# Tuning a minibinder against an Mrr-like N-terminal domain

The target is a bacterial protein annotated as containing the N-terminal domain of an Mrr-like restriction protein. The site is a largely helical surface, bordered by loops and short strands, that mixes arginines with aromatic and small nonpolar side chains.

Target sequence: MAIPPNAAIESELLALLATSPNGRIRTADAYDELAELHPELTVEERTLRFRESASQWANRVQFCRQHLVERGFIYPAGEGPHPNRGVWIITAAGREFQSCLV

Starting minibinder, 93 residues: MKNVSKETYELLRDVMFDILEYGFYEKNYEKMYKLMKEHNVTLEQAVEVMRIAGKEYYGPDGYEPSEFAKELTEAYINNFIEIYKELEEKEAQ

Predicted complex (target, then binder):
């Protein structure tokens, strides 16, 4: 299995958001840009699968994102300075935490 | 999404947004099923709503959703159809 550990995905997501305009990214762009950091992901791991999960990759990124929300590093869905659905937005605390990882 | 009121669309759309953001959380599929029954929405109508909602979620303001996003939307719809059939069988018992 080529899917990276949750901690790696969480660090990469925060870094991606921290370097994105206004700390924001569309969710589909996040899936694609994070996947580009892991060219070892198999077609099977990226390909949508009936029933088990829509995508193992998408499911893992969503899970990791929710962990960051619980830690206060990403705004909950539909919340934050621009409460549009389909956009993930880093918080000030998330920016501070990410800067300590660099 | 013929024959679905704007108000009903918005309720189903919001649940689809939750499905798209929390695809690992199966309770959202059950919530969609419950809303369908409460508002007399057929499976065909619900699937149409879910497709429209997916386009709104991933491609607002005319932005074309990526192929991955379109495939993800269809995958979640297919999961829902399977869960819908299971729930219908349980209701028939």
């Amino acid at each position: 299995m080529a899917i990276p550990p949750n901690a790696a995905i969480e660090s990469e997501l925060l870094a991606l958001l921290a370097t994105s305009p206004n700390g924001r990214i569309r969710t589909a762009d996040a899936y694609d840009e994070l996947a580009e950091l892991h060219p070892e992901l198999t077609v099977e791991e990226r390909t949508l699968r009936f029933r088990e999960s829509a995508s193992q990759w998408a499911n893992r990124v969503q899970f990791c994102r929710q962990h960051l929300v619980e830690r206060g590093f990403i705004y909950p869905a539909g919340e934050g300075p621009h409460p549009n659905r389909g956009v993930w937005i880093i918080t000030a605390a998330g920016r501070e935490f990410q800067s300590c990882l660099v | 999404m013929k024959n679905v009121s704007k108000e009903t669309y918005e309720l189903l759309r919001d649940v689809m947004f939750d499905i798209l953001e929390y695809g690992f959380y199966e309770k959202n599929y059950e919530k969609m099923y419950k809303l369908m029954k409460e508002h007399n929405v057929t499976l065909e109508q619900a699937v149409e709503v879910m497709r429209i909602a997916g386009k709104e979620y991933y491609g607002p303001d005319g932005y074309e959703p990526s192929e991955f996003a379109k495939e993800l939307t269809e995958a979640y719809i297919n999961n829902f159809i399977e869960i819908y059939k299971e729930l219908e069988e349980k209701e028939a018992q």

Each design makes substitutions in the best binder so far, the parent, and is compared with it. All structures and outcomes here come from computation, with no experimental test.

## Y58F/Y76L

Y58F/Y76L is predicted to be severely damaging. In the parent, binder Y58 in helix 3 rests on target A28, while Y76 in helix 4 touches target A54 and hydrogen-bonds to target Q62. Both substitutions remove a hydroxyl, and the variant has no reliable binding pose. Losing the Q62 bond may matter, but the changes cannot be separated.

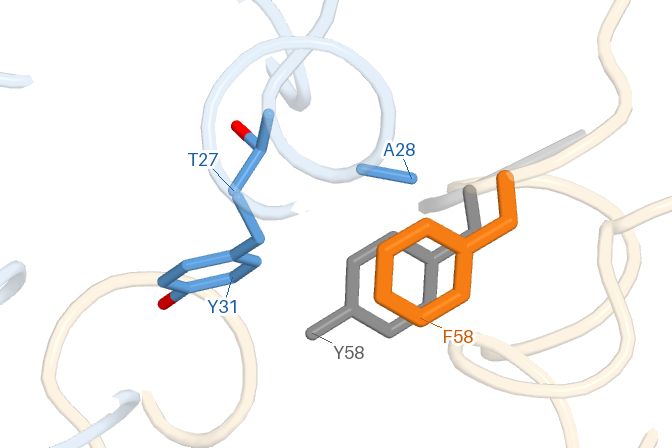
Y58F near target T27, A28 and Y31, with the old side chain gray, the new one orange and target residues blue. The close-ups each come from a single predicted structure, whose polar contacts are dashed; a bond that most other predictions lack is treated as absent in the text.

## A69Q

This helix 4 substitution is predicted to diminish binding sharply. Binder A69 only grazes target A28, yet with glutamine there, no convincing complex emerges. The gap probably has room for little more than a methyl group.

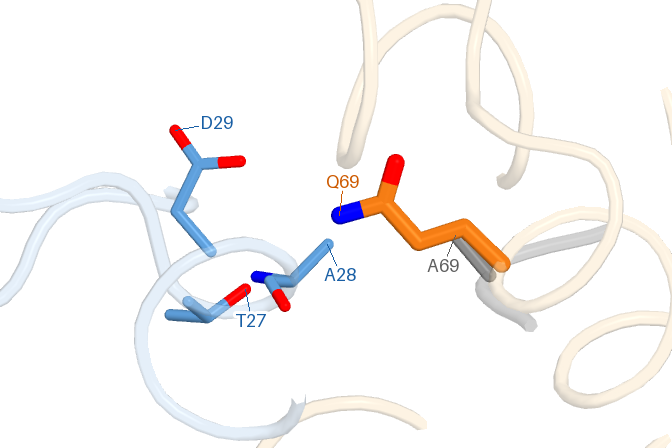
A69Q overlaid on the parent's pose, beside target T27, A28 and D29.

## F17L/Y57L

A large loss of binding is predicted for F17L/Y57L. Binder F17 in helix 1 lies against target R85 and hydrogen-bonds to it through the backbone, while Y57 in helix 3 covers target T27, R85 and G86. With both leucines, the pose is uncertain. Flat rings may suit the arginine better than branched side chains do.

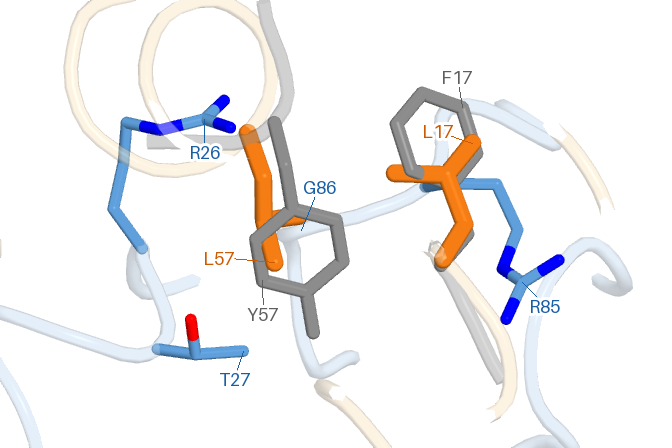
F17L/Y57L overlaid on the parent's pose, with target R26, T27, R85 and G86.

## E21D/L72N

E21D/L72N is predicted to be highly damaging. Binder E21 in helix 1 forms salt bridges with target R65 and R85, and L72 in helix 4 sits among target Y31, L48, A54 and A58. The variant cannot be placed confidently. A shorter acid and a polar amide in a greasy pocket are both plausible causes.

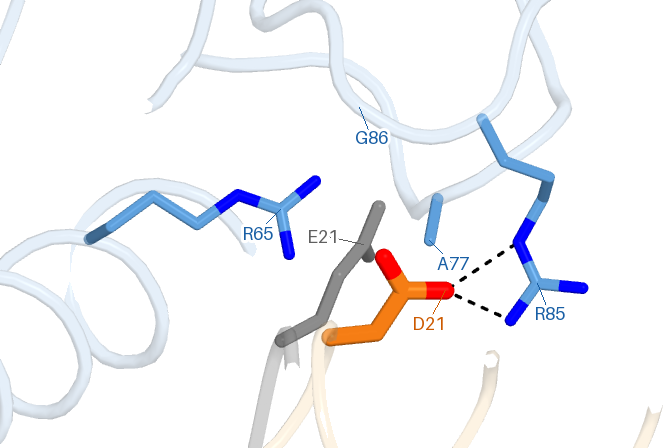
E21D near target R65, A77, R85 and G86.

## Y22R

Y22R is predicted to be tolerated, with essentially no change. Binder Y22 in helix 1 hydrogen-bonds to target R65 and touches target A77, whereas arginine leans on target Q66. Binder Y76 also trades target A54 for a hydrogen bond to target N59. The tyrosine's contacts appear replaceable, but without a gain the parent stays.

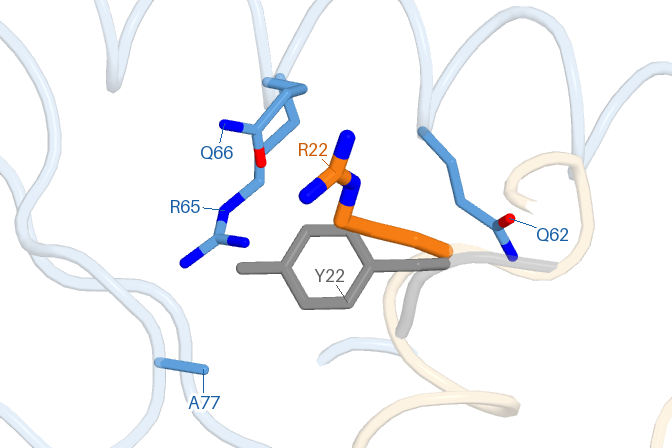
Y22R among target Q62, R65, Q66 and A77.

## D18H/F24H

The two histidines of D18H/F24H are predicted to diminish binding greatly. Binder D18 in helix 1 pairs with target R85, and F24 in the following loop rests on target Q62 and F63. The substitutions remove a negative charge and make a nonpolar ring more polar. With no trustworthy pose, their separate effects are unclear.

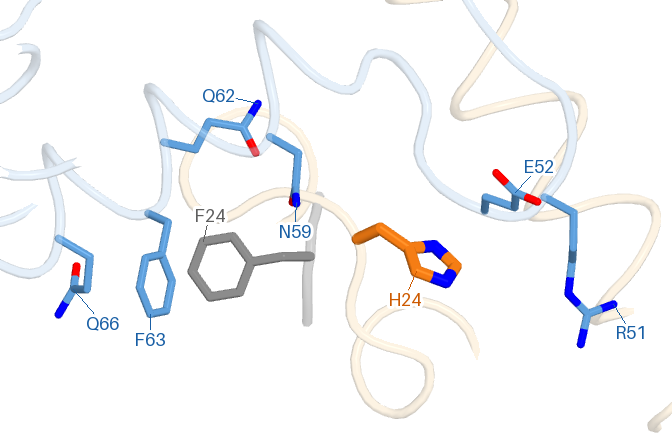
F24H overlaid on the parent's pose, near target N59, Q62, F63 and Q66.

## F24Y/N79T

Predicted binding is about the same with F24Y/N79T. Binder Y24 retains the contacts with target Q62 and F63 and adds target N59. In helix 4, T79 touches target R51 and hydrogen-bonds to its backbone, as asparagine does. Each replacement seems to preserve the original's role, and the parent is unchanged.

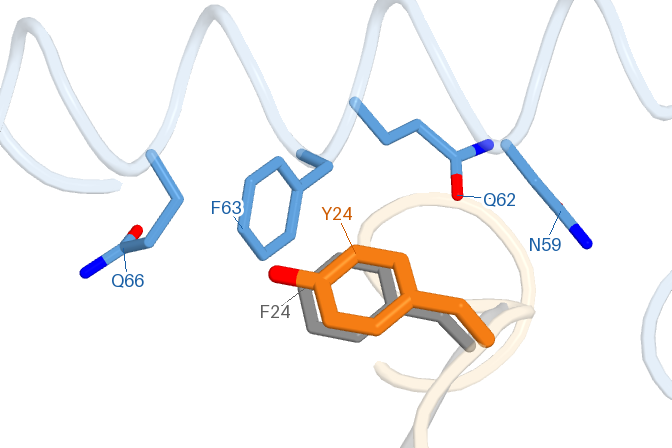
F24Y beside target N59, Q62, F63 and Q66.

## D18N

D18N is predicted to be advantageous. The binder's salt bridge to target R85 becomes a neutral hydrogen bond. Elsewhere, binder Y63 gains a hydrogen bond to target D29, and binder F68 meets target R46. Position 18 apparently needs no charge, perhaps because binder E21 already supplies one to R85. This design becomes the parent.

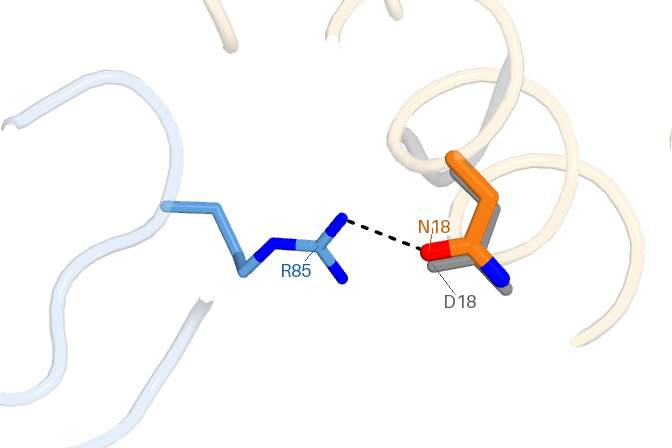
D18N next to target R85.

## E21D/G23N

On the new parent, E21D/G23N is predicted to be very damaging. Binder E21 pairs with target R85, and loop residue G23 hydrogen-bonds to target Q62 through its backbone. The variant yields no dependable pose. Glycine permits close approaches and unusual backbone angles, so replacing it could add to any cost of shortening the acid.

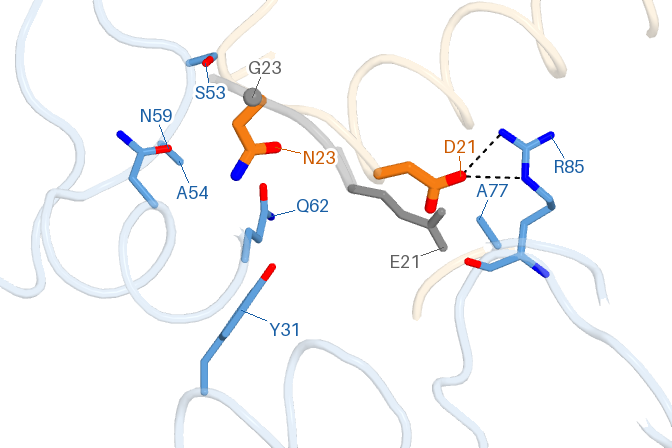
E21D/G23N with target residues including N59, Q62, A77 and R85.

## E21D

Alone, E21D is predicted to diminish binding. Aspartate keeps the salt bridge to target R85, but its neighbors shift: binder Y22 moves from target A77 to Q66, and binder F24 leaves target Q62 and Q66 for N59. The shorter side chain may preserve its pairing at the expense of the surrounding fit.

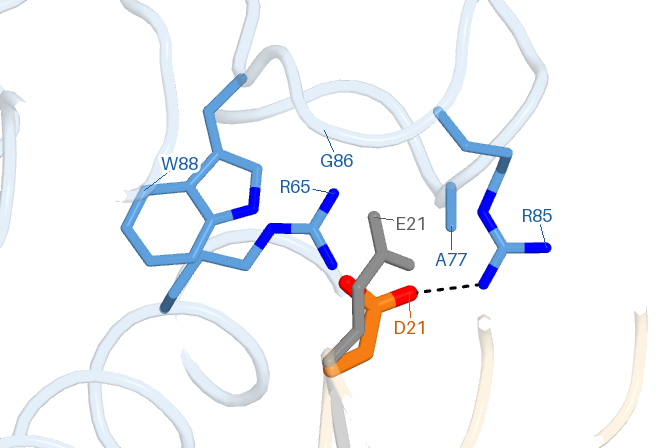
E21D near target R65, A77, R85 and W88.

## Y25V/F68Y

Y25V/F68Y is predicted to boost binding. Binder loop residue Y25 only brushes target Q66, and valine makes no steady contact. In helix 4, binder Y68 keeps the phenylalanine's contacts with target Y31, R46, W57 and A58, loses S55, and adds hydrogen bonds to the backbone of R46 and A58. Binder F24 shifts toward target R51, which also gains a salt bridge from binder E26.

A hydroxyl anchoring an already nestled ring is an attractive explanation, though V25 may contribute by rearranging its loop. Both substitutions join D18N in the parent.

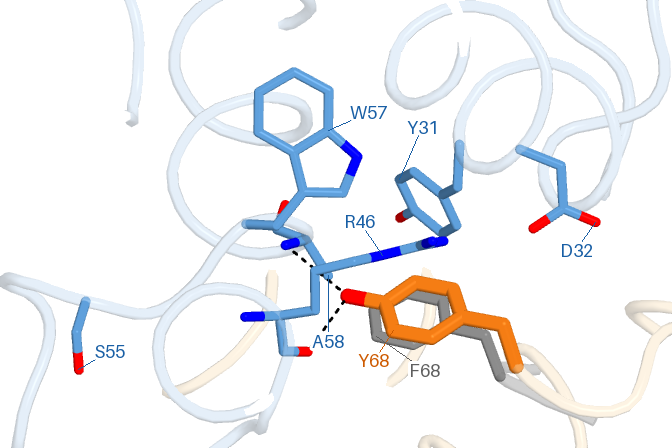
F68Y among target Y31, R46, W57 and A58.

## G23N/Y63E

A steep drop in binding is predicted for G23N/Y63E. Binder position 23 exchanges its backbone bond to target Q62 for a bond to the backbone of target S53. Binder loop residue 63 goes from resting on target R26 to forming a salt bridge with it. Meanwhile, binder F17 loses its backbone bond to target R85, and E21 loses target R65 and A77. The new bonds seem poor compensation for unsettling helix 1.

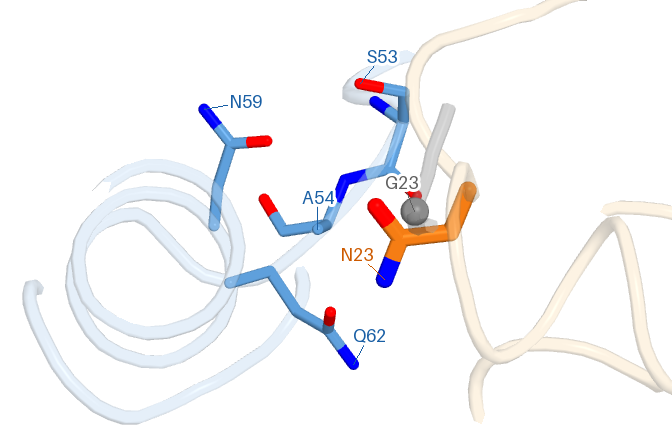
G23N near target S53, A54, N59 and Q62.

## E21D/G23N with Y25V/F68Y in place

In this background, E21D/G23N is predicted to be strongly damaging. Binder E21 now reaches target R65, A77, R85 and W88, while D21 holds only R85. Binder N23 keeps the backbone bond to target Q62 and adds contacts with target L48 and N59, but binder F17 loses its bond to R85. The acid's reduced reach probably contributes, while the asparagine's effect is not isolated.

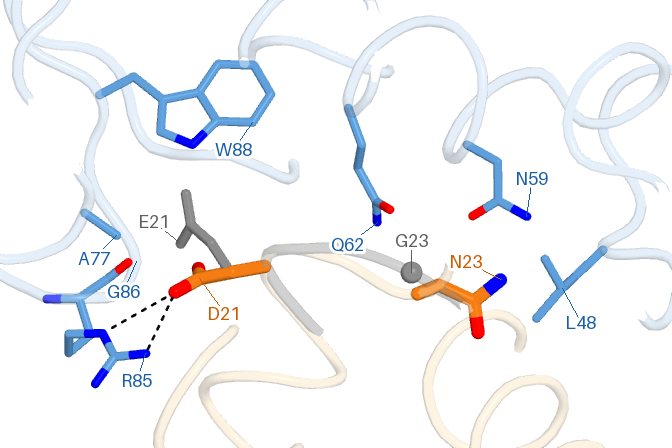
E21D/G23N with target L48, N59, Q62, R85 and W88.

## L20Y/E26S

L20Y/E26S is predicted to diminish binding. Binder position 20 in helix 1 bonds to target Q62 through its backbone with either side chain, so the ring adds no direct contact. In helix 2, S26 gives up the salt bridge to target R51 and scarcely reaches target E52. Binder E21 also loses its bridge to target R85. The missing charge pairs could explain the decline.

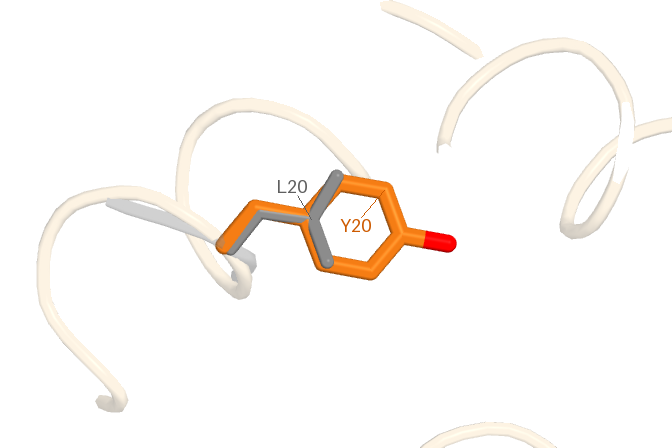
L20Y, with no target residue close enough to be drawn.

## E21D with Y25V/F68Y in place

By itself on this parent, E21D is predicted to be severely damaging. Aspartate retains target R85 but loses the R65 salt bridge, the W88 hydrogen bond and the A77 contact. The charge is identical, so glutamate's extra methylene probably lets it span these partners.

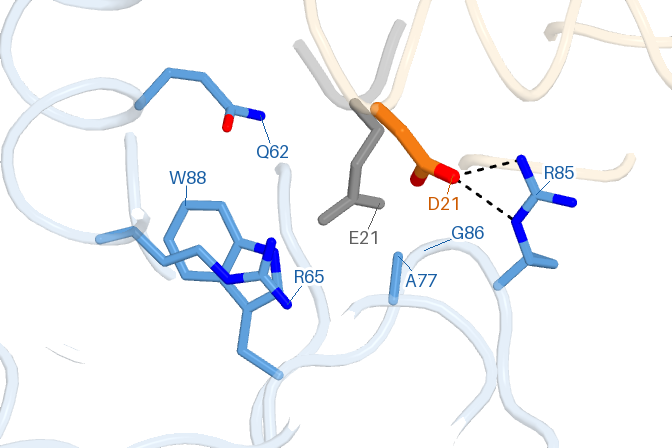
E21D near target R65, A77, R85 and W88.

## Y22F

Removing the hydroxyl with Y22F is predicted to be damaging. Both binder rings merely skim target Q62, R65 and Q66, and only tyrosine grazes target A77. These faint contacts do not explain the result. Since arginine is tolerated in the starting design, this position may prefer a polar tip.

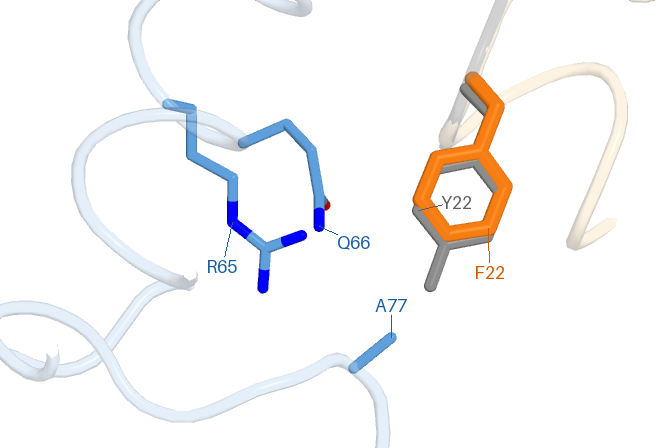
Y22F beside target R65, Q66 and A77.

## F17W/E21N

F17W/E21N is predicted to diminish binding drastically. It enlarges the binder ring against target R85 and replaces the acid bridging target R65 and R85 with a shorter, neutral amide. No credible pose results. Given the outcomes for E21D, N21 is a likely liability, though tryptophan may also crowd the site.

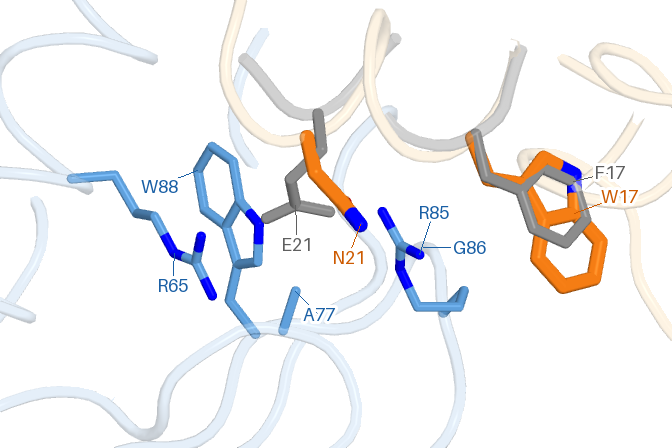
F17W/E21N overlaid on the parent's pose, with target R65, A77, R85 and W88.

## I83V

I83V is predicted to be damaging. This binder position in helix 4 touches target F50 with either side chain, and no contact is lost outright. Valine, one carbon smaller, may simply cover the ring less well.

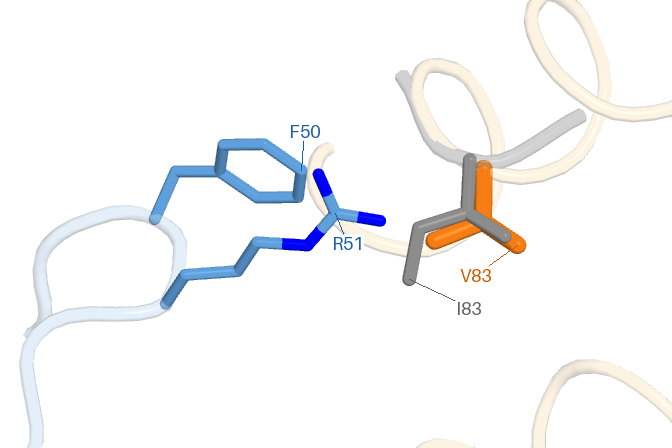
I83V beside target F50 and R51.

## E82K

The charge reversal E82K is predicted to diminish binding. Binder E82 in helix 4 lies against target F50, whereas lysine leaves it and hardly reaches target E52. The bridge between binder E26 and target R51 disappears too. A positive charge may be unwelcome near that arginine, and the parent stands.

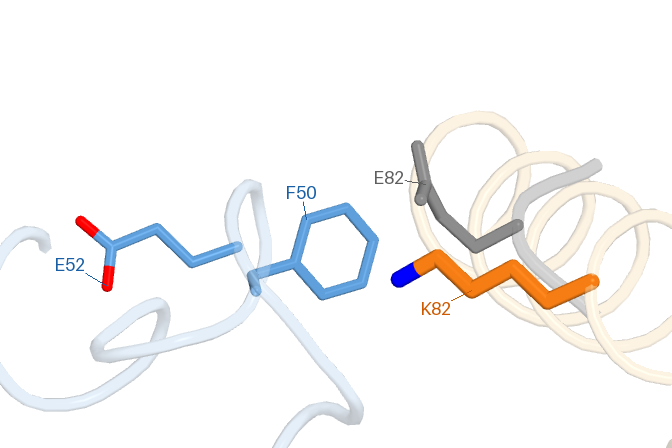
E82K near target F50 and E52.

## The resulting design

The best design carries D18N/Y25V/F68Y. It is predicted to bind far better than the start, with a confidently modelled interface.

Final sequence: MKNVSKETYELLRDVMFNILEYGFVEKNYEKMYKLMKEHNVTLEQAVEVMRIAGKEYYGPDGYEPSEYAKELTEAYINNFIEIYKELEEKEAQ

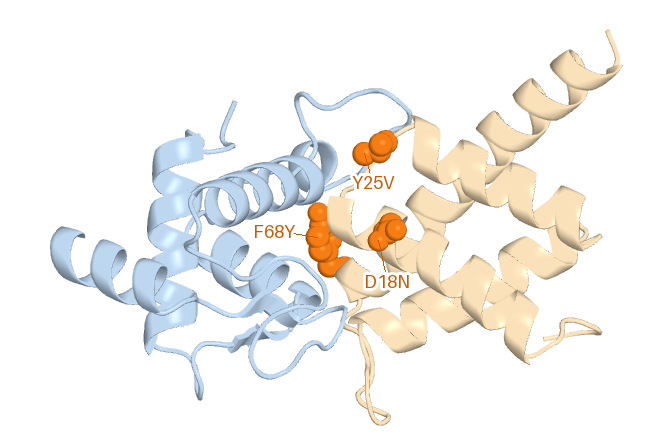
The final complex, with the target pale blue, the binder pale orange and side chains that differ from the start as orange spheres.

## What this target wants

The predictions most clearly favor glutamate at binder position 21, long enough to reach target R65, R85 and W88. Around target R85, they favor neutral asparagine at binder position 18 and the existing rings of F17 and Y57, though those rings are only changed in pairs. Backbone bonds from binder L20 and G23, with a hydrogen bond from Y76, hold target Q62.

Along binder helix 4, the favored pattern is tyrosine at 68 (introduced together with V25), nonpolar L72 against target Y31 and A58, and little bulk at 69. Binder E82 and I83 cover target F50, while binder E26 and E86 pair with target R51.

The predictions argue against shortening binder E21 or I83, enlarging A69, making position 82 positive, or stripping the polar tip from position 22. Replacing binder G23 also looks risky, although that evidence comes only from paired substitutions.